The binder covers a broad surface on a methyltransferase from Edwardsiella, running from a largely nonpolar helix near the start of the target chain across neighbouring loops and strands, where aromatic rings and prolines lie among arginines. All structures and binding effects described here are predicted by computation, and none is measured in a laboratory.

Target sequence: MLLTESLKTTANFITQFVRSPRTVGAIAPSTPYLCRQMVSSADWAYSRRVAEFGAGTGVLTHHIQRHMRADARLDIFETNPHFCQALRNIADRRTAVHCASAAAITQKYDAIFSGLPLLAFPQALRQTILAQAAHALTPDGVFIQFQYSSLLEDSLSAHFLWQRTLVWRNLPPAFVYLCRARTMRG

The starting design is a helical minibinder of 93 residues: NSFLESLTDEEMLELQRHYFKSVYAALDLSDEEAEAKYQEYRKYALALAAKGGKNDEDDPDFKKLKEVDLEIHKLYIQVYKKDGKNKEEAEKQ

In silico complex, binder last:
Amino acid sequence: MLLTESLKTTANFITQFVRSPRTVGAIAPSTPYLCRQMVSSADWAYSRRVAEFGAGTGVLTHHIQRHMRADARLDIFETNPHFCQALRNIADRRTAVHCASAAAITQKYDAIFSGLPLLAFPQALRQTILAQAAHALTPDGVFIQFQYSSLLEDSLSAHFLWQRTLVWRNLPPAFVYLCRARTMRG
Amino acid sequence: NSFLESLTDEEMLELQRHYFKSVYAALDLSDEEAEAKYQEYRKYALALAAKGGKNDEDDPDFKKLKEVDLEIHKLYIQVYKKDGKNKEEAEKQ
């Protein structure tokens, strides 16, 4: 197969991302297929308070901002200072960037989007983030997490009822989990 | 229209091949092992795509694809942790 210049450029980016994943900033280029699957999981007509965990360079952030109501608010939680600076440059008036752990979440949200590599975290932190995300959901709120494997499912089941969708057109393929708190509050 | 917004299946698979090779290279694992693992992934990805299937837990191609995804994901986690350790060591100096 003949490689186009765009394909070669993207492949070179993947190489650099893998060699320095914390420095380069993007998870291997998130495709629009992954981003569209994630944002389609939220009910935008009813989502006034939105959070994003692990926004990185803001690829998913742009998709979230395009779907948000004009009167909605987005809180981004990102720990990497270089990503935080980049995110502040794209934040609109509805968006606040918190250079802090997702474990510091204190508000209630109608939708929480997460690109956190939870399987790479110590189990105690993983469970803390998931428990706090579950408690931070409004009664009809959703937690939308992607992961590159099914290994997170036991951890998700401890805190959520969930459905998954495989987005194989991604680098690497990803499962998108649509999660609701196990205890629904009216 | 950006290239990433309209990838063909073959274009996506070529980028995934490069991802596999990059992960293996980052851990000083052989290129031949990376290619072999990618060919296993490609086989099951194409078989699943031909069926249009998603979320069929009983499909053997889906089960195998999940196994390959698990293997490459475990390697990626090692790369991610190695990068964090290197950053910590640099900060100590």

Each candidate is made from the working design, the best so far, and compared with it.

Problem: What happens when M12F and H18F put two phenyl rings on the binder's second helix?

Solution: Predicted binding is unchanged, and neither mutation is kept. Phe12 retains methionine's contacts with target Arg169, Asn170 and Leu171 and adds Trp168. Phe18 still rests on target Ala11 and Ile14 but cannot make histidine's hydrogen bonds to Thr15 and the Ala11 backbone. Gain and loss may cancel.

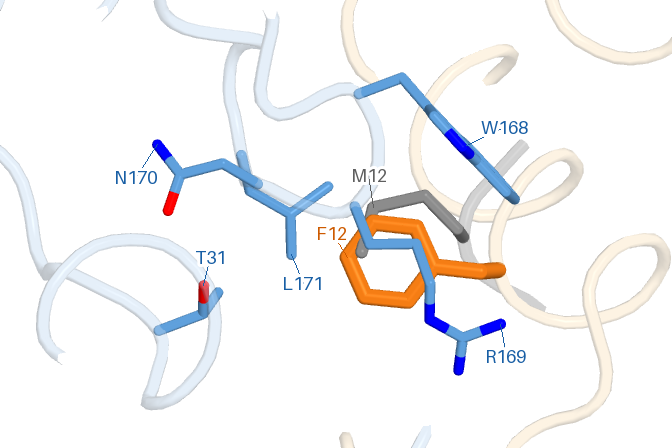
M12F near target Trp168, Arg169, Asn170 and Leu171, with the old side chain gray, the new one orange and target residues blue. These views use one predicted model apiece and draw its polar contacts as dashes; the discussion ignores those that don't recur across predictions.

Problem: How does L15Y, on the same helix, fare?

Solution: It ranks worse, so leucine stays. Leu15 nestles among target Leu7, Thr10, Ala11, Ile14 and Leu171, whereas the tyrosine cannot be placed reliably. This mostly nonpolar hollow probably suits a compact side chain better than a long, hydroxyl-tipped ring.

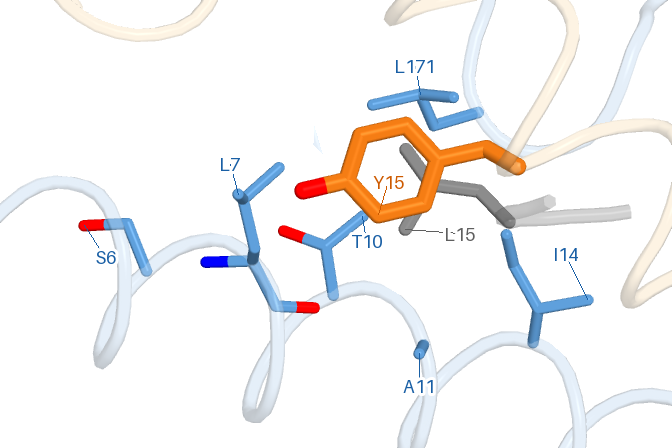
L15Y among target Leu7, Thr10, Ala11, Ile14 and Leu171.

Problem: What do two glutamines do, E10Q in the second helix and A49Q in the third?

Solution: The ranking holds level, and both are set aside. Binder position 10 lets go of target Met1, while Gln49 only grazes target Trp168, against which alanine sits. The longer polar side chain apparently offers that ring nothing extra.

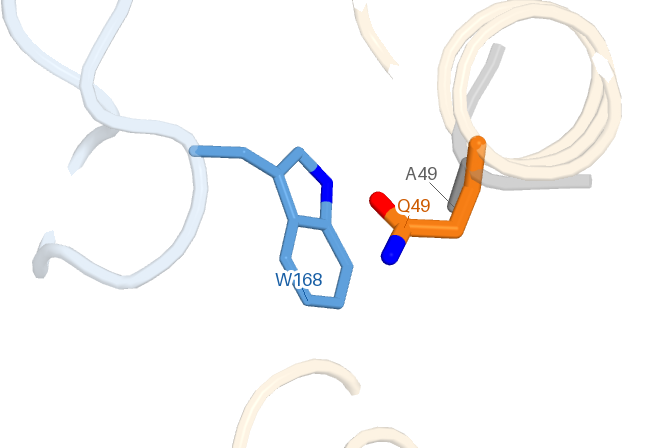
A49Q beside target Trp168.

Problem: Does the length of an acid matter, with E57D in a loop and D83E in the fourth helix?

Solution: Predicted binding stays about the same, as does the working design. Asp57 preserves the salt bridge to target Arg164. Glu83, like aspartate, lies against target Ser20, Pro21 and Arg22 and hydrogen-bonds to the Arg22 backbone. Both sites seem to accept either length.

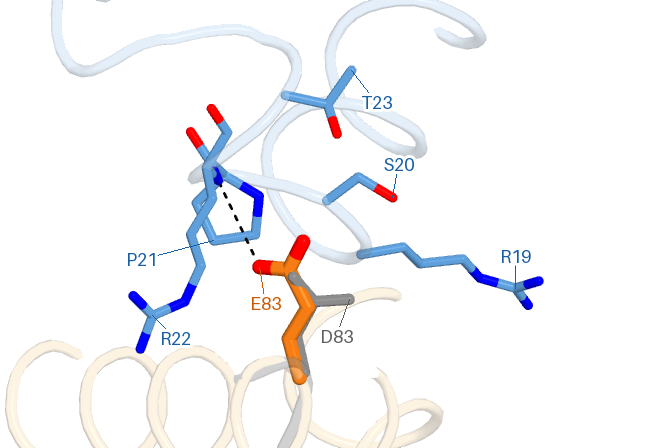
D83E by target Ser20, Pro21 and Arg22, with the old binder laid onto the new pose.

Problem: What follows when D69L replaces an acid with leucine in the fourth helix?

Solution: Predicted binding is greatly improved, and this candidate becomes the working design. Asp69 scarcely reaches target Tyr148 and Pro173, but Leu69 settles against Pro173 and Phe175. A carboxylate is costly to strip of water, so the likely benefit is that a hydrocarbon now covers this nonpolar patch. Farther away, binder Glu5 gains a salt bridge to target Arg36, though that also appears in candidates that rank level.

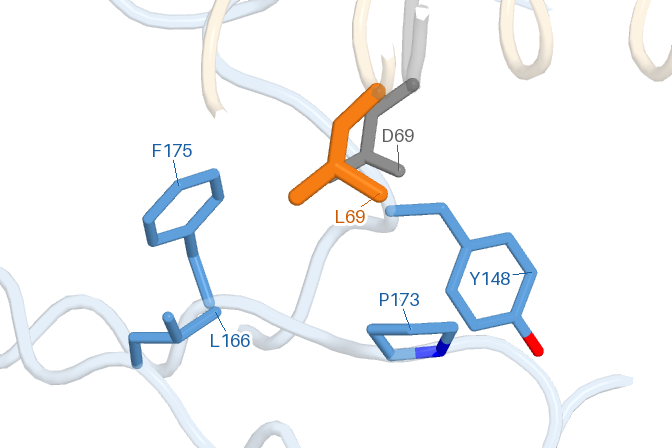
D69L with target Tyr148, Leu166, Pro173 and Phe175.

Problem: Where does Y19E, in the second helix, leave the design?

Solution: It ranks far worse and is dropped. Tyr19 spans target Ile14, Val18 and Pro172, while glutamate merely brushes Leu171 and Pro172. The binder shifts, and its His18 loses hold of target Ala11. A charge seems a poor substitute for a ring between these nonpolar groups.

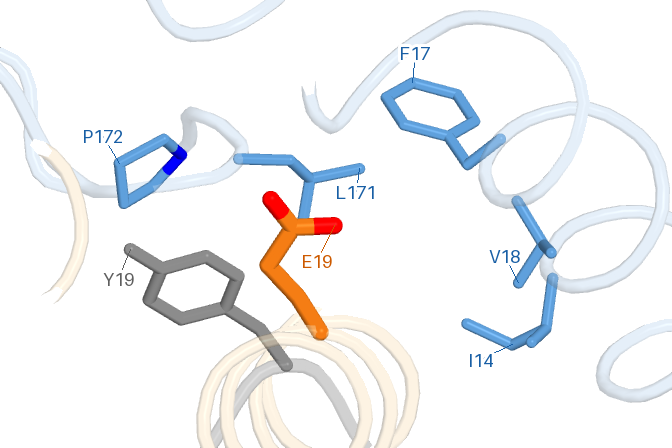
Y19E amid target Ile14, Val18, Leu171 and Pro172.

Problem: What comes of E5A in the first helix together with L7I in the following loop?

Solution: The modelled interface deteriorates, and the pair is discarded. Ala5 loses glutamate's salt bridge to target Arg36 and backbone hydrogen bond to Tyr33, and hardly meets Pro32. Binder position 7 loses its backbone hydrogen bond to target Arg169. The binder also moves, parting its Asp9 from that arginine. Either mutation could be responsible.

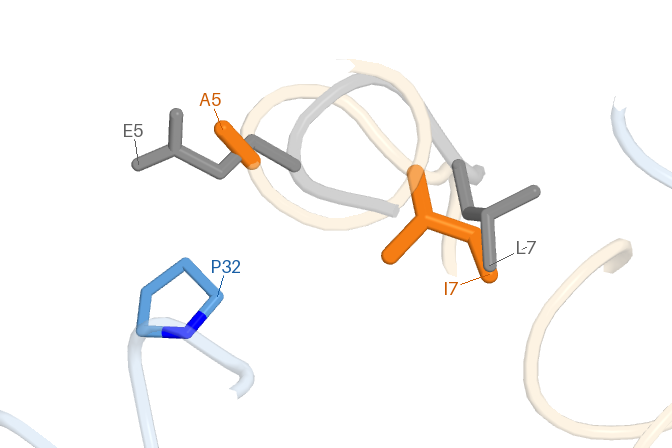
E5A and L7I with target Pro32, the old binder superimposed on the new pose.

Problem: How does methionine compare with tyrosine in Y19M?

Solution: Predicted binding is reduced, so Tyr19 remains. Met19 keeps the contacts with target Ile14, Val18 and Pro172 and even adds Phe17 and Leu171, so contacts alone do not explain the result. Taken with Y19E, it suggests that nonpolar character helps here and that a rigid ring helps further.

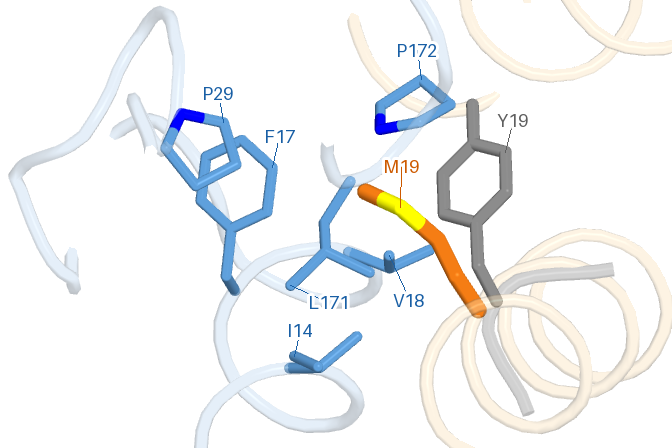
Y19M surrounded by target Ile14, Phe17, Val18, Leu171 and Pro172.

Problem: What if H73M and K81F make the fourth helix more hydrophobic?

Solution: The pair is predicted to destabilize the complex greatly and is not kept. Met73 still touches target Tyr148 and Ser149 but lacks histidine's hydrogen bonds to the serine's side chain and backbone. Phe81 meets target Ala120, as lysine does. The lost hydrogen bonds are a plausible cause, although neither mutation is tested alone.

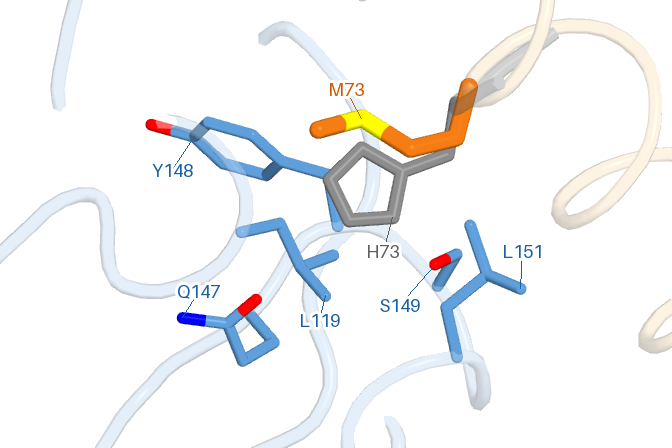
H73M near target Leu119, Tyr148, Ser149 and Leu151.

Problem: What does a larger ring bring to the fourth helix in Y80W?

Solution: Predicted binding is essentially unchanged, and tyrosine stays. Both rings lie against target Pro21, Arg22, Pro117 and Ala120, so the added bulk finds no new partner.

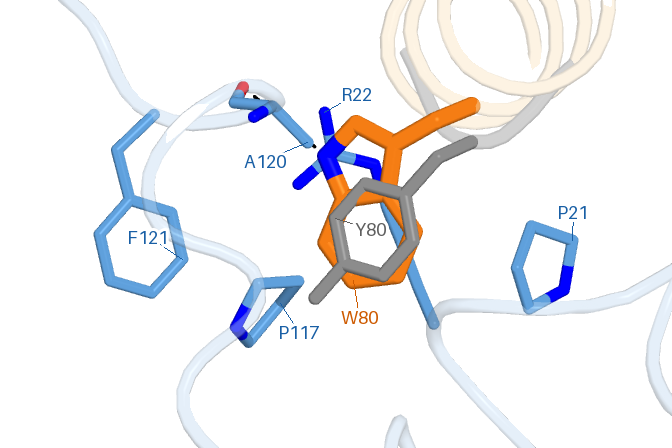
Y80W against target Pro21, Arg22, Pro117 and Ala120.

Problem: How does the complex respond to D9W, at the start of the second helix?

Solution: The modelled interface deteriorates sharply, and Asp9 is retained. Tryptophan touches target Trp168 and Arg169 but forfeits aspartate's salt bridge to the arginine. The binder shifts, and its Glu5 and Leu7 lose their polar links to the target. The charge pair may hold this whole end in position.

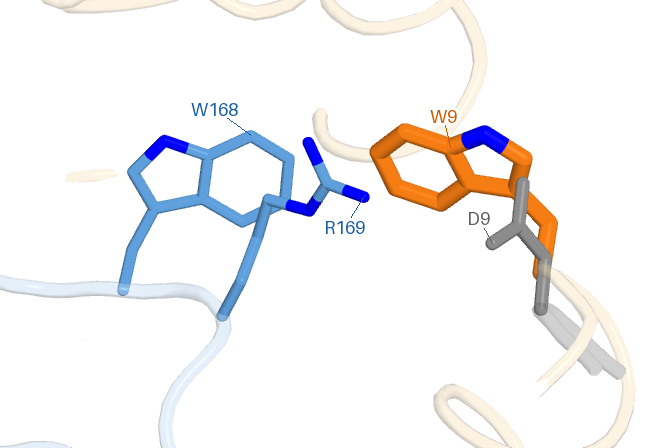
D9W beside target Trp168 and Arg169, with the old binder overlaid on the new pose.

Problem: What happens when L48F enlarges a side chain in the third helix while L70A trims one in the fourth?

Solution: The candidate ranks better, and both mutations enter the working design. Leu48 only skims target Leu166, whereas Phe48 rests on both Leu166 and Trp168. Ala70 keeps leucine's contact with target Leu151 but gives up Ser149, and binder Leu69 now reaches target Leu166. Closer nonpolar packing may explain the gain, but the credit cannot be divided.

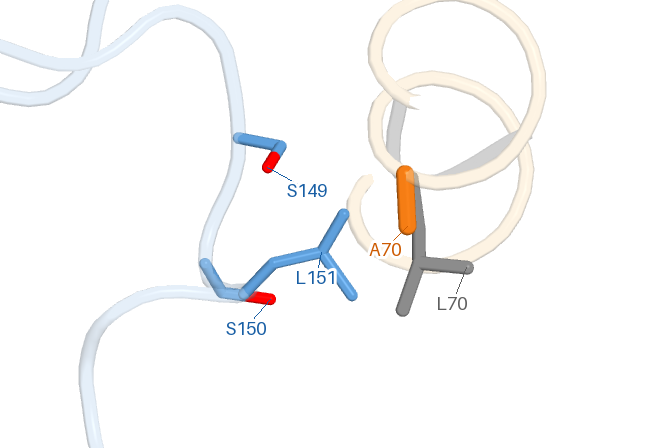
L70A near target Ser149, Ser150 and Leu151.

Problem: What is the effect of K74R and Y76I, both in the fourth helix?

Solution: The ranking hardly moves, and neither is adopted. Arginine meets target Leu151 just as lysine does. Ile76 keeps tyrosine's contact with target Tyr148 and exchanges Phe17 for Ile27 and Pro172, apparently an even trade.

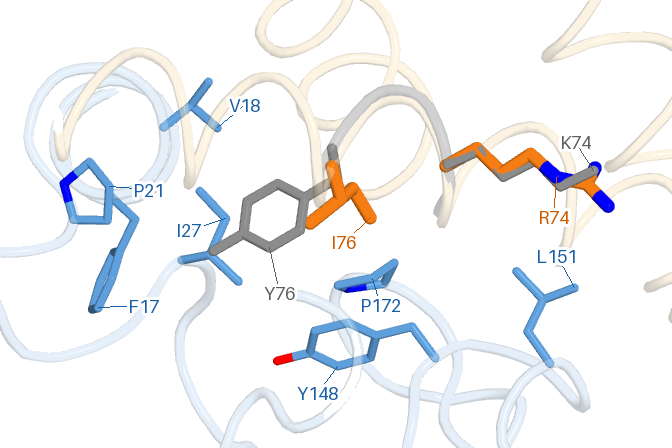
Y76I and K74R with target Phe17, Ile27, Tyr148, Leu151 and Pro172.

Problem: How do D9M in the second helix and N55S in a loop fare together?

Solution: Predicted binding is greatly reduced, and both are rejected. Met9 loses aspartate's hold on target Trp168 and Arg169, and the binder changes position. Ser55 has no lasting contact, but Asn55 is already marginal beside target Arg164, Thr165 and Leu166. Given D9W, the missing salt bridge is the likelier cause.

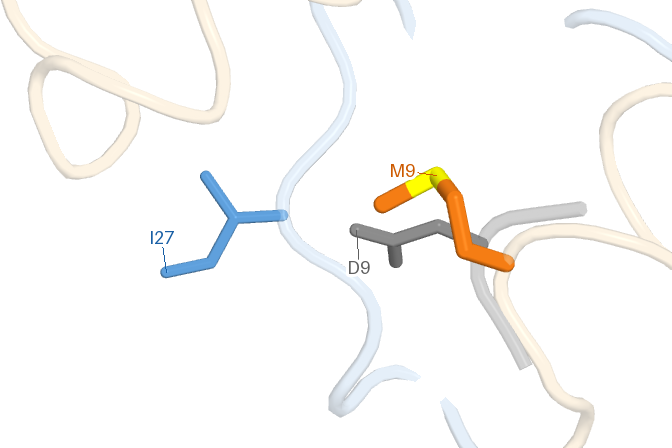
D9M with target Ile27, the old binder laid onto the new pose.

Problem: What results from F48D in the third helix, paired with the loop mutation E57D?

Solution: Predicted binding is about unchanged, and the working design stands. Asp57 maintains the salt bridge to target Arg164, while Asp48 loses the ring's contact with Trp168 and hardly reaches Leu166. The contacts do not explain why this costs so little, which cautions against crediting Phe48 alone for the earlier gain.

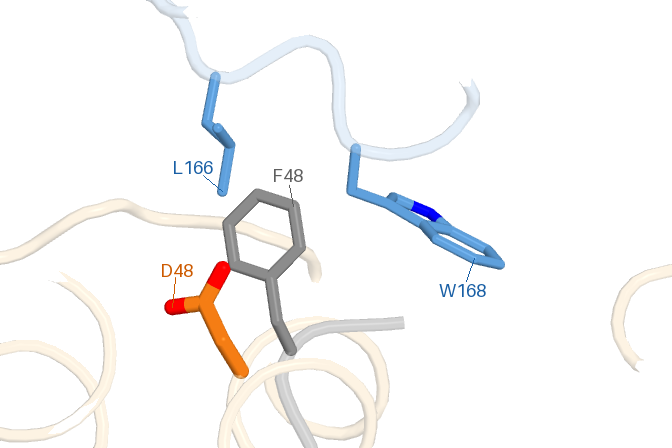
F48D beside target Leu166 and Trp168.

Problem: What about E11M in the second helix with K87T in the fourth?

Solution: This candidate ranks level and is not carried forward. Met11 keeps glutamate's contact with target Leu7 and adds Leu3, while Thr87 loses lysine's faint touch on target Thr23. Both positions seem peripheral.

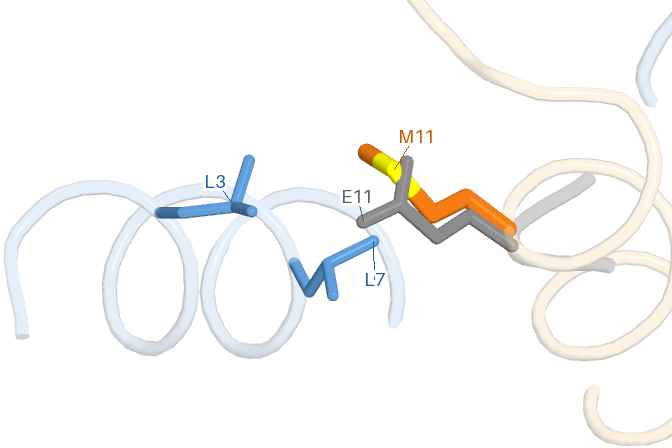
E11M near target Leu3 and Leu7.

The best design overall carries L48F, D69L and L70A. It ranks far better than the start, and its interface is predicted with confidence.

Final sequence: NSFLESLTDEEMLELQRHYFKSVYAALDLSDEEAEAKYQEYRKYALAFAAKGGKNDEDDPDFKKLKEVLAEIHKLYIQVYKKDGKNKEEAEKQ

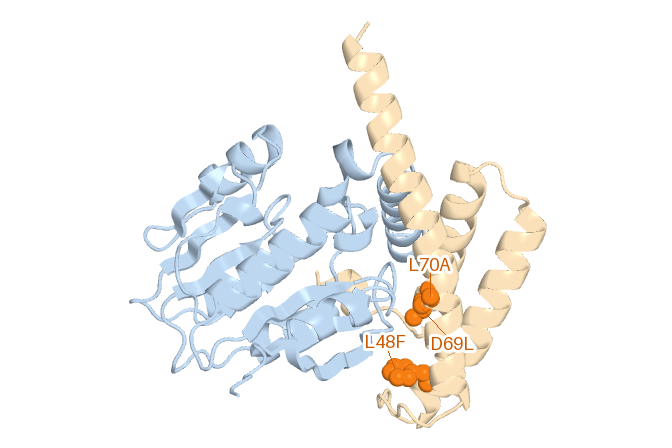
The whole final complex, with the target pale blue, the binder pale orange and the side chains changed by L48F, D69L and L70A as orange spheres.

What, then, does this target want? The predictions favor well-fitted nonpolar side chains at the centre of the interface. Binder Leu69 covers target Leu166, Pro173 and Phe175; binder Leu15 fits between the target's early helix and Leu171; and binder Tyr19 lays its ring across target Ile14, Val18 and Pro172. The binder's Phe48 and Ala70 are favored as a pair, though the ring appears dispensable.

They also favor particular polar partners: above all an acid at binder position 9 facing target Arg169, probably binder His73 hydrogen-bonding to target Ser149, and the binder's Glu5 and Leu7 left together. Binder positions 57 and 83 accept either acid, and position 80 takes tyrosine or tryptophan. In the binder, the predictions argue against an acid at 19 or 69, methionine at 19, tyrosine at 15, and trading the salt bridge at 9 for hydrophobic bulk.